The target was a DUF1843 domain-containing protein from a Hyphomicrobiales bacterium.

Target sequence: MPRAFDPETVKIIALAYDSAWHEIEAASAKPMSPAQRTKASAELTKHLLAAVEGGERDPDKLRLIALESMKTK

Starting antibody Fv, numbered sequentially along each chain: VH: QVQLLESGAVLARPGTSVKISCKASGFTFSSDGFHWVKQRPGQGLEWIGGNFAAYGKPMYDPKFQGRVTITADTSTSTVFMELSSLRSEDTAVYYCARLPLPLRFYWGQGTLVTVSS VL: DIQMTQSPSSLSASVGDRVTITCKASQDIDNFVSWYQQKPEKAPKSLIYYTDRLEDGVPSRFSGSGSGTDYTLTISSLQPEDFATYYCLQLYSSPFTFGGGTKVEIK

Co-folded model of the target and the binder:
């Protein structure tokens, strides 16, 4: 069930997103196309939202969970 | 907390160029996207393109490719949009918008560009 | 490109009415839709993001729903300050595209 996130939770998601996104771009052997970038950003966000709804609030753990989910598709 | 302040209104002639700016004040993440949106008088919203202030090359809607250049100065947290070969249909309000996650835009106040002969 | 077909383009309603605005995407956008309110000569204001998440400070009479290609913004009891134009936006795939807008007028 989707719920509005409080401001502190939004901040935690943003911190995790920022650090995870940097890792994704740094790991890319080739620059991503605009379509690849937008879909990767959407997918990363979806995984972070799911982890937060599951109860996780540590930005470092959120980053790791989301990055692992990106690998397995 | 983050405020977007756009440059002032512009009156321009057809065939010339305009460059407008958007300064972000307050905390932003290095991954924050900054985008531009066009709105003609009495019309809807149209995405032009976006530039990542710190990390990326801009992406553009193909309809604007070739006439629009989006640049950024990360040291001043300022994003620019330059539109060339101005036509009457370029008369519009141009909004800058911040995209911290691909969830929603946070908007500047808009810059009116008027193109008249 | 993903097209967002927003309906109705305009509507008239009375204070207290339930108002429903829909956006249909030309392909699945995986809930990456946001809704904006724009009053004359003002910048758009974020209302709802990721289908149904209410932006901080937005009244609870606003709600969002949908999945896949079909998304809805609902105002449960229209108030005088809700007189505005509303837009949906997909943020799933570049180029990002808006719906055509829905002008809500008070009867």
């Amino acid at each position: 069930m989707p719920r509005a996130f409080d401001p502190e939770t939004v901040k935690i998601i943003a911190l995790a997103y920022d650090s995870a996104w940097h890792e994704i771009e740094a790991a890319s052997a080739k620059p991503m196309s605009p379509a690849q970038r937008t879909k990767a950003s959407a997918e990363l966000t979806k995984h972070l939202l799911a982890a937060v709804e599951g109860g996780e609030r540590d930005p470092d753990k959120l980053r790791l969970i989301a990055l692992e989910s990106m690998k397995t598709k | 907390q983050v405020q977007l302040l756009e440059s002032g209104a512009v009156l321009a002639r057809p065939g010339t160029s305009v460059k407008i700016s958007c300064k972000a004040s307050g905390f932003t993440f290095s991954s924050d996207g900054f985008h531009w949106v066009k709105q003609r008088p009495g019309q809807g919203l149209e995405w032009i393109g976006g530039n990542f202030a710190a990390y990326g090359k801009p992406m553009y809607d193909p309809k604007f490719q070739g006439r629009v250049t989006i640049t950024a100065d990360t040291s001043t947290s300022t994003v620019f949009m330059e539109l060339s070969s101005l036509r009457s249909e370029d008369t519009a309000v141009y909004y800058c918008a911040r995209l911290p996650l691909p969830l929603r835009f946070y908007w500047g106040q808009g810059t009116l560009v008027t193109v008249s002969s | 490109d993903i097209q967002m077909t927003q309906s109705p383009s305009s509507l008239s309603a009375s204070v207290g009415d339930r108002v429903t605005i829909t956006c249909k995407a030309s392909q699945d956008i995986d809930n990456f839709v946001s809704w904006y309110q724009q009053k004359p000569e003002k910048a758009p204001k974020s209302l709802i993001y990721y289908t149904d998440r209410l932006e901080d400070g937005v009244p609870s009479r606003f709600s969002g729903s949908g999945s896949g290609t079909d998304y809805t913004l609902t105002i449960s009891s229209l108030q005088p300050e809700d007189f505005a134009t509303y837009y949906c936006l997909q943020l799933y795939s570049s180029p990002f595209t808006f719906g055509g807008g829905t002008k809500v007028e008070i009867k």

No design was made or assayed, and all structures and binding effects described here are predictions.

Versus the starting design, light-chain Y92R was predicted to bind worse. The CDR-L3 tyrosine had packed against target A42, and the variant yielded no reliable model of the complex. A flexible, charged arginine may have been a poor substitute for a ring lying on a small nonpolar side chain.

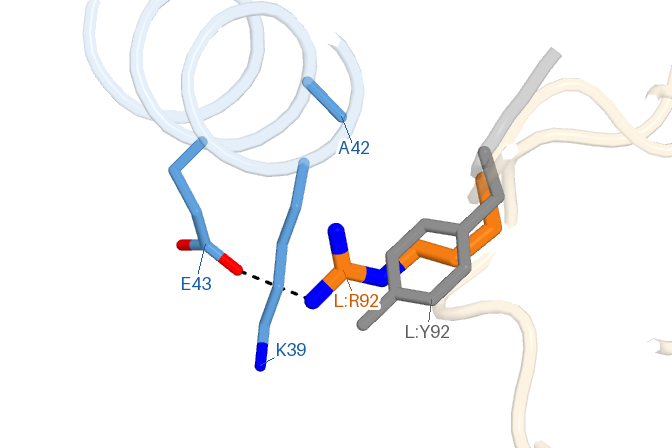
Light-chain Y92R with target K39, A42 and E43, showing the old side chain in gray, the new one in orange and target residues in blue. Dashes in these pictures mark polar contacts in a single prediction; the text follows the consensus of the predictions, so the two can differ.

The variant combining heavy-chain F52D and light-chain D52W behaved in the model as a compromised binder. Heavy-chain F52 in CDR-H2 had rested against target R37, and light-chain D52 in CDR-L2 against target P2. Although aspartate can pair with arginine, no dependable pose emerged to support such a pairing. Either the loss of the phenyl ring or the added bulk of tryptophan could have been responsible.

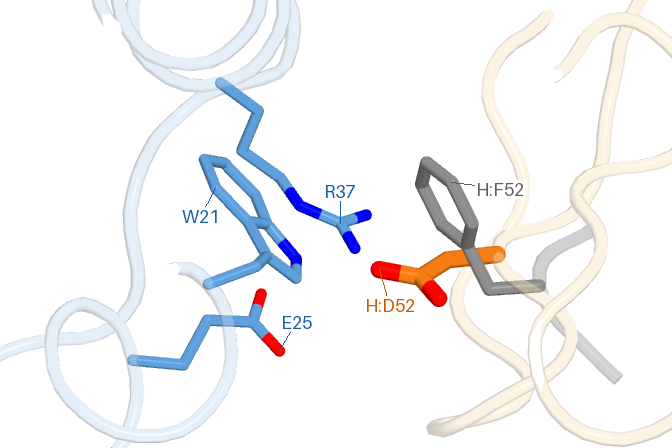
Heavy-chain F52D, overlaid on the earlier pose, with target W21, E25 and R37.

In the presence of light-chain R53K, predicted binding appeared diminished. This CDR-L2 arginine had donated a hydrogen bond to the backbone of target R3, packed against target F5 and formed a salt bridge with target E53. The variant could not be placed with confidence. Lysine keeps the charge but is shorter and lacks the branched guanidinium group, so it may have been unable to serve all three partners in this pose.

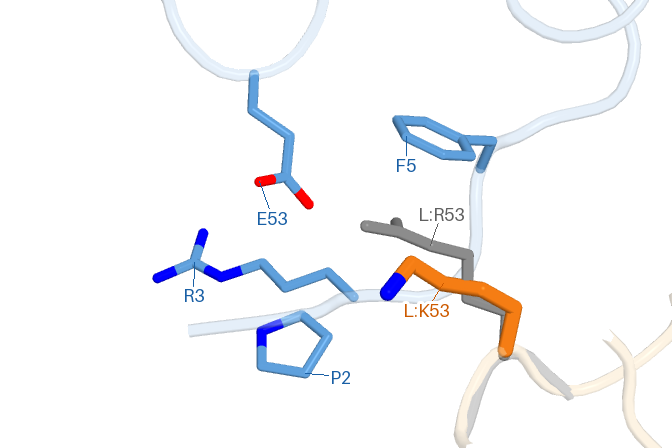
Light-chain R53K, overlaid on the earlier pose, with target P2, R3, F5 and E53.

Relative to the incumbent, still the starting design, heavy-chain L103N was expected to bind less well. The CDR-H3 leucine had packed against target T45, and the binding geometry became uncertain with asparagine. The two side chains are similar in size, which suggested that the nonpolar character of leucine mattered.

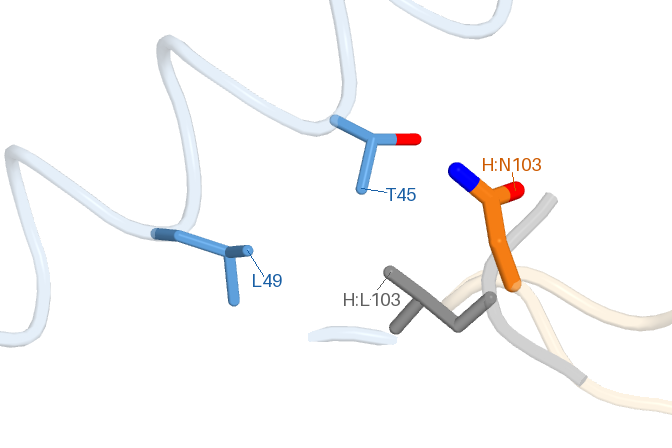
Heavy-chain L103N, overlaid on the earlier pose, with target T45 and L49.

The variant carrying heavy-chain S30V and L103E with light-chain D52S was modelled as a weaker binder. Heavy-chain S30 in CDR-H1 had hydrogen-bonded to target D18 and H22, and valine lacks its hydroxyl. Glutamate put a charge where leucine had met target T45, while serine shortened the light-chain residue touching target P2. No convincing pose was obtained, and the three effects could not be separated.

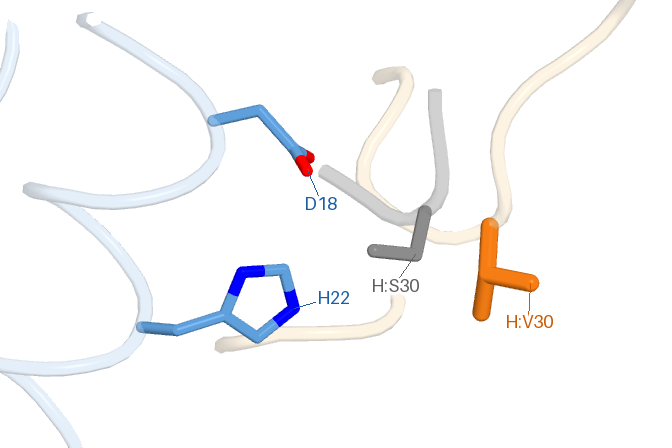
Heavy-chain S30V, overlaid on the earlier pose, with target D18 and H22.

With heavy-chain A54P and G56R, computed binding appeared enhanced. Neither CDR-H2 position made a persistent target contact before or after mutation. Elsewhere, light-chain Y92 and S93 gained packing against target K39, and heavy-chain P102 lost its contact with target S41. Introducing proline and replacing glycine both restrict a backbone, so the loop may have become better organized, but the contacts did not directly explain the gain. Both mutations were carried forward.

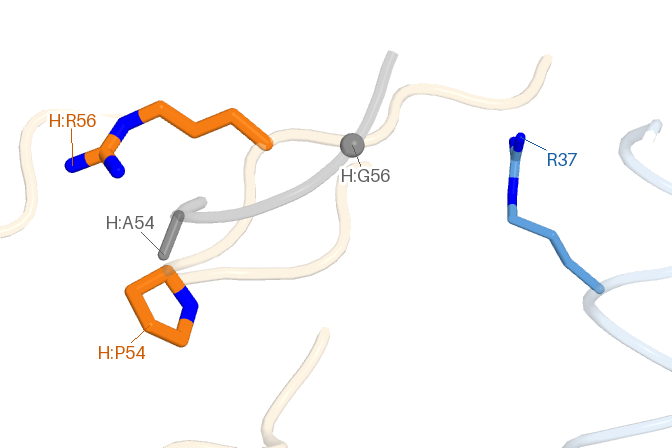
Heavy-chain A54P and G56R with target R37.

Versus this new incumbent, heavy-chain Y55N with light-chain F32Y was predicted to bind far worse. Heavy-chain Y55 had no stable target contact, whereas light-chain F32 in CDR-L1 had lain against target A42, T45 and K46. The variant had no well-defined pose. The added hydroxyl may have been difficult to accommodate against the helix, although an effect of asparagine on CDR-H2 was also possible.

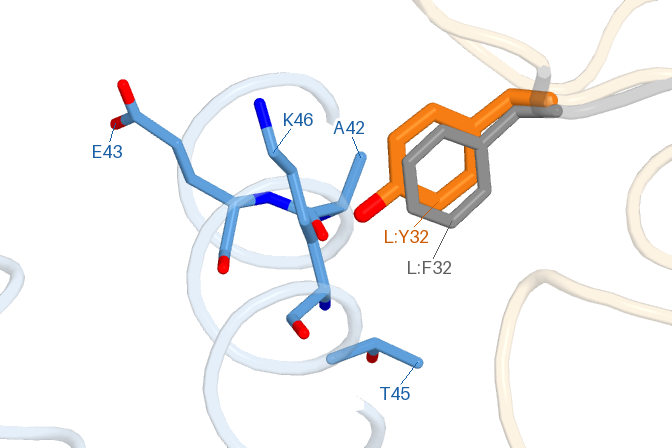
Light-chain F32Y, overlaid on the earlier pose, with target A42, E43, T45 and K46.

The variant with heavy-chain S30L, K57W and L101M behaved as an improved binder in the prediction. Heavy-chain S30 had no lasting contact in the incumbent, whereas L30 hydrogen-bonded to target D18 through its backbone. Heavy-chain K57 had only grazed target R37, and its tryptophan replacement packed against target P34. In CDR-H3, M101 kept the leucine's contacts with target I13 and Y17 and also reached target T45, plausibly because an unbranched, flexible side chain could span the two helices.

The pose also shifted. Heavy-chain S31 gained a hydrogen bond to target D18, and light-chain D52 formed a salt bridge with target R3, which now also lay close to the like charge of light-chain R53. Light-chain F32 lost contact with target K46, and light-chain Y49 with target A4 and F5. No single mutation could be credited, and all three entered the incumbent.

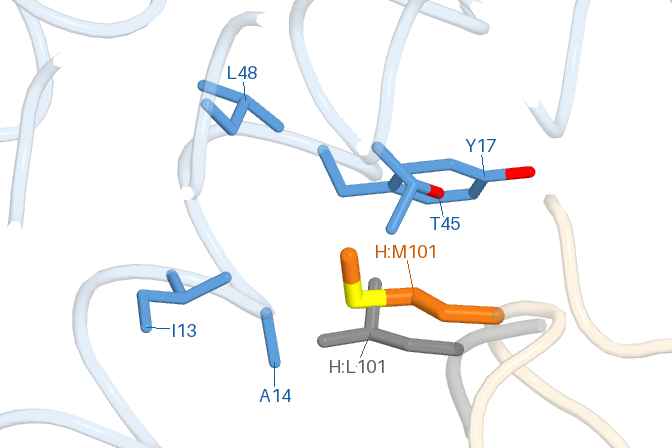
Heavy-chain L101M with target I13, A14, Y17, T45 and L48.

In the presence of heavy-chain L103D, modelled binding appeared greatly diminished. The leucine had still been packed against target T45, and no credible complex was found with aspartate. Together with the asparagine result, this suggested that the site disfavored polar side chains, with a charge probably costly to bury.

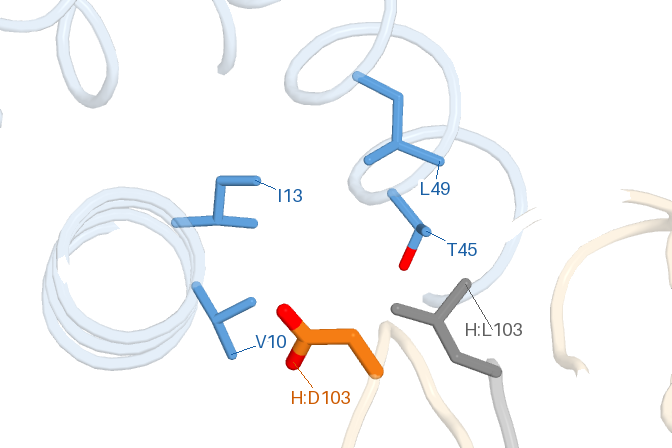
Heavy-chain L103D, overlaid on the earlier pose, with target V10, I13, T45 and L49.

Compared with the incumbent, heavy-chain Y55D with light-chain Y50H was expected to bind much worse. Light-chain Y50 in CDR-L2 had packed against target L49, and a smaller, more polar histidine might have covered that leucine poorly. However, the variant's pose was unresolved, and the change at heavy-chain Y55 could have contributed despite that residue's lack of regular target contact.

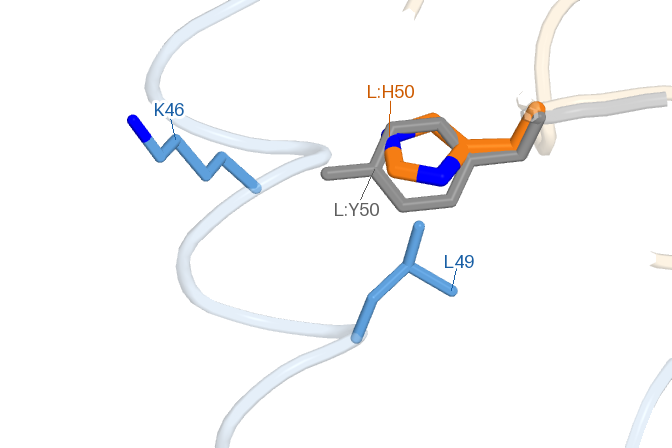
Light-chain Y50H, overlaid on the earlier pose, with target K46 and L49.

The variant bearing heavy-chain F52K, Y55F and P58I was computed to be a poorer binder. Lysine packed against target W21 in place of the phenylalanine's contact with target R37. Heavy-chain position 55 remained without a consistent partner, and position 58 traded a marginal contact with target P34 for one with target R37. Heavy-chain W57 gained a hydrogen bond to target E25, while heavy-chain M59 and M101 gained packing against target T38 and A14, respectively. These additions evidently did not compensate, perhaps because the aromatic contact with the arginine or the rigidity of proline was worth more.

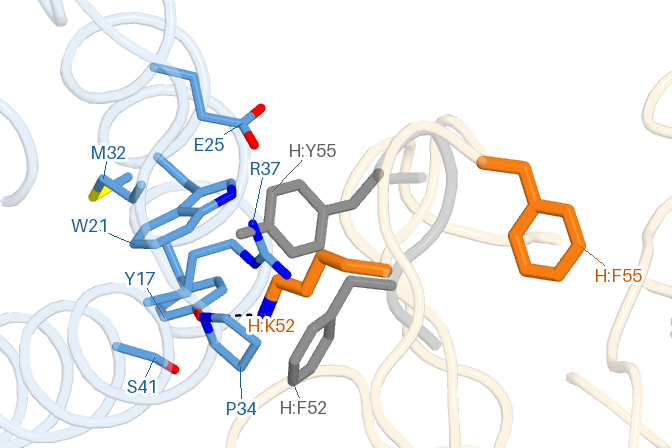
Heavy-chain F52K and Y55F with target residues including W21, E25, P34 and R37.

With light-chain R53K, now on the updated incumbent, predicted binding appeared enhanced. The arginine had packed against target R3 and F5 and paired with target E53, but its charge lay close to that of target R3. Lysine packed against target P2 and F5 without that close approach. The salt bridge to target E53 was lost, as was the one between light-chain D52 and target R3. Relief of repulsion may have outweighed these losses. That repulsion had been absent from the starting design, which could explain the opposite result there. The mutation was retained.

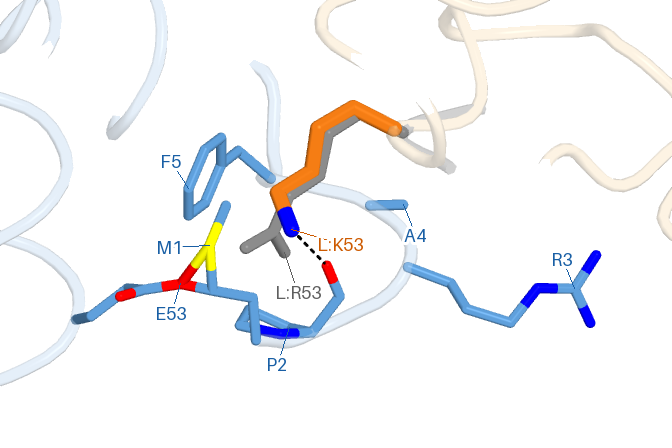
Light-chain R53K with target residues including P2, R3, F5 and E53.

Versus the resulting incumbent, heavy-chain P100F was predicted to bind far worse. The CDR-H3 proline had only brushed target Y17, and the variant gave no trustworthy pose. So slight a contact did not account for the loss. Proline may instead have shaped the loop that presented heavy-chain M101, P102 and L103.

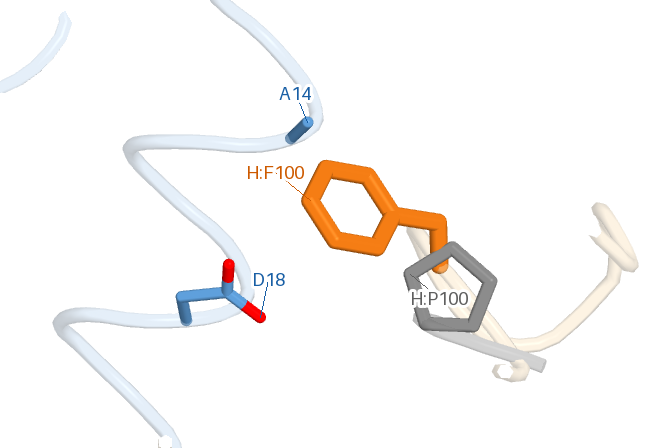
Heavy-chain P100F with target A14 and D18.

The variant pairing heavy-chain P100F with light-chain D52S was modelled as a severely compromised binder. The replaced residues had made only glancing contacts, with target Y17 and R3 respectively, and the complex again could not be confidently modelled. Since P100F alone had been highly unfavorable, the result said little about the serine except that it offered no rescue.

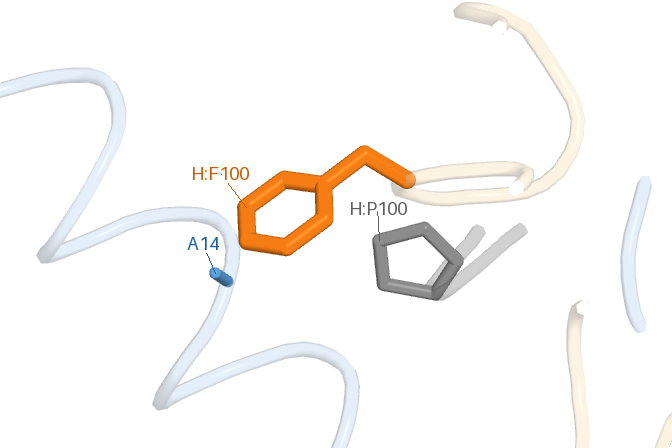
Heavy-chain P100F with target A14.

In the presence of heavy-chain P100F and light-chain Y92F, computed binding appeared sharply reduced. Heavy-chain F100 packed against target A14 in place of the proline's light touch on target Y17, while heavy-chain F29 lost its contact with target L15. Light-chain F92, like the tyrosine, only skimmed target T38 and A42. The large loss was consistent with a cost of replacing the proline that the new contact could not repay.

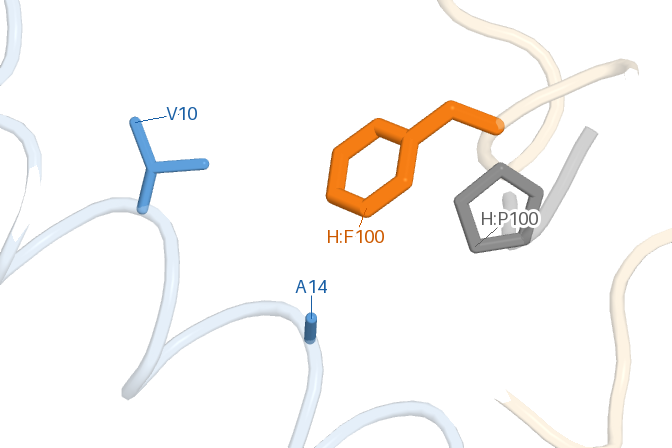
Heavy-chain P100F with target V10 and A14.

The best design overall carried heavy-chain S30L, A54P, G56R, K57W and L101M together with light-chain R53K. It was predicted to bind far better than the starting design, with moderate confidence in the modelled interface.

Final sequence: VH: QVQLLESGAVLARPGTSVKISCKASGFTFLSDGFHWVKQRPGQGLEWIGGNFAPYRWPMYDPKFQGRVTITADTSTSTVFMELSSLRSEDTAVYYCARLPMPLRFYWGQGTLVTVSS VL: DIQMTQSPSSLSASVGDRVTITCKASQDIDNFVSWYQQKPEKAPKSLIYYTDKLEDGVPSRFSGSGSGTDYTLTISSLQPEDFATYYCLQLYSSPFTFGGGTKVEIK

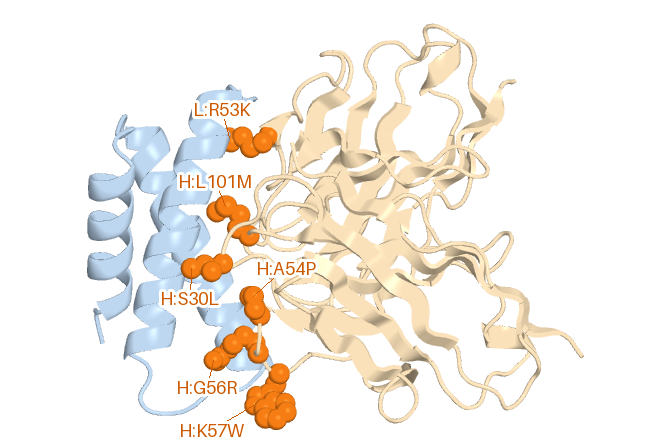
The final complex, with the target in pale blue, the binder in pale orange and side chains that differ from the start as orange spheres.

Overall, the predictions favored nonpolar packing across the target's helices, with a few polar anchors. On one helix, heavy-chain F29 covered target A14 and L15, while the heavy-chain L30 backbone and the small, polar S31 hydrogen-bonded to target D18. Heavy-chain M101 bridged target I13 and Y17 to target T45, which was also contacted by heavy-chain P102 and L103 and light-chain F32. Aromatic rings appeared suited to target R37 (heavy-chain F52), T38 (light-chain F96), A42 (light-chain F32) and L49 (light-chain Y50). Heavy-chain M59 met target P34, and the acidic light-chain D30 paired with target K46. At the target's N-terminus, the final pose favored lysine at light-chain position 53 against target P2 and F5, with the backbones of light-chain L54, S60 and F62 hydrogen-bonding to target R3.

The predictions most clearly disfavored polar or acidic residues at heavy-chain position 103, phenylalanine in place of heavy-chain P100 and, in the starting design, arginine at light-chain position 92. Variants altering heavy-chain F52 or Y55, or light-chain F32 or Y50, were also unfavorable, although none isolated those changes. A positive charge close to target R3 appeared best avoided, and the preferred residue at light-chain position 53 depended on the rest of the design.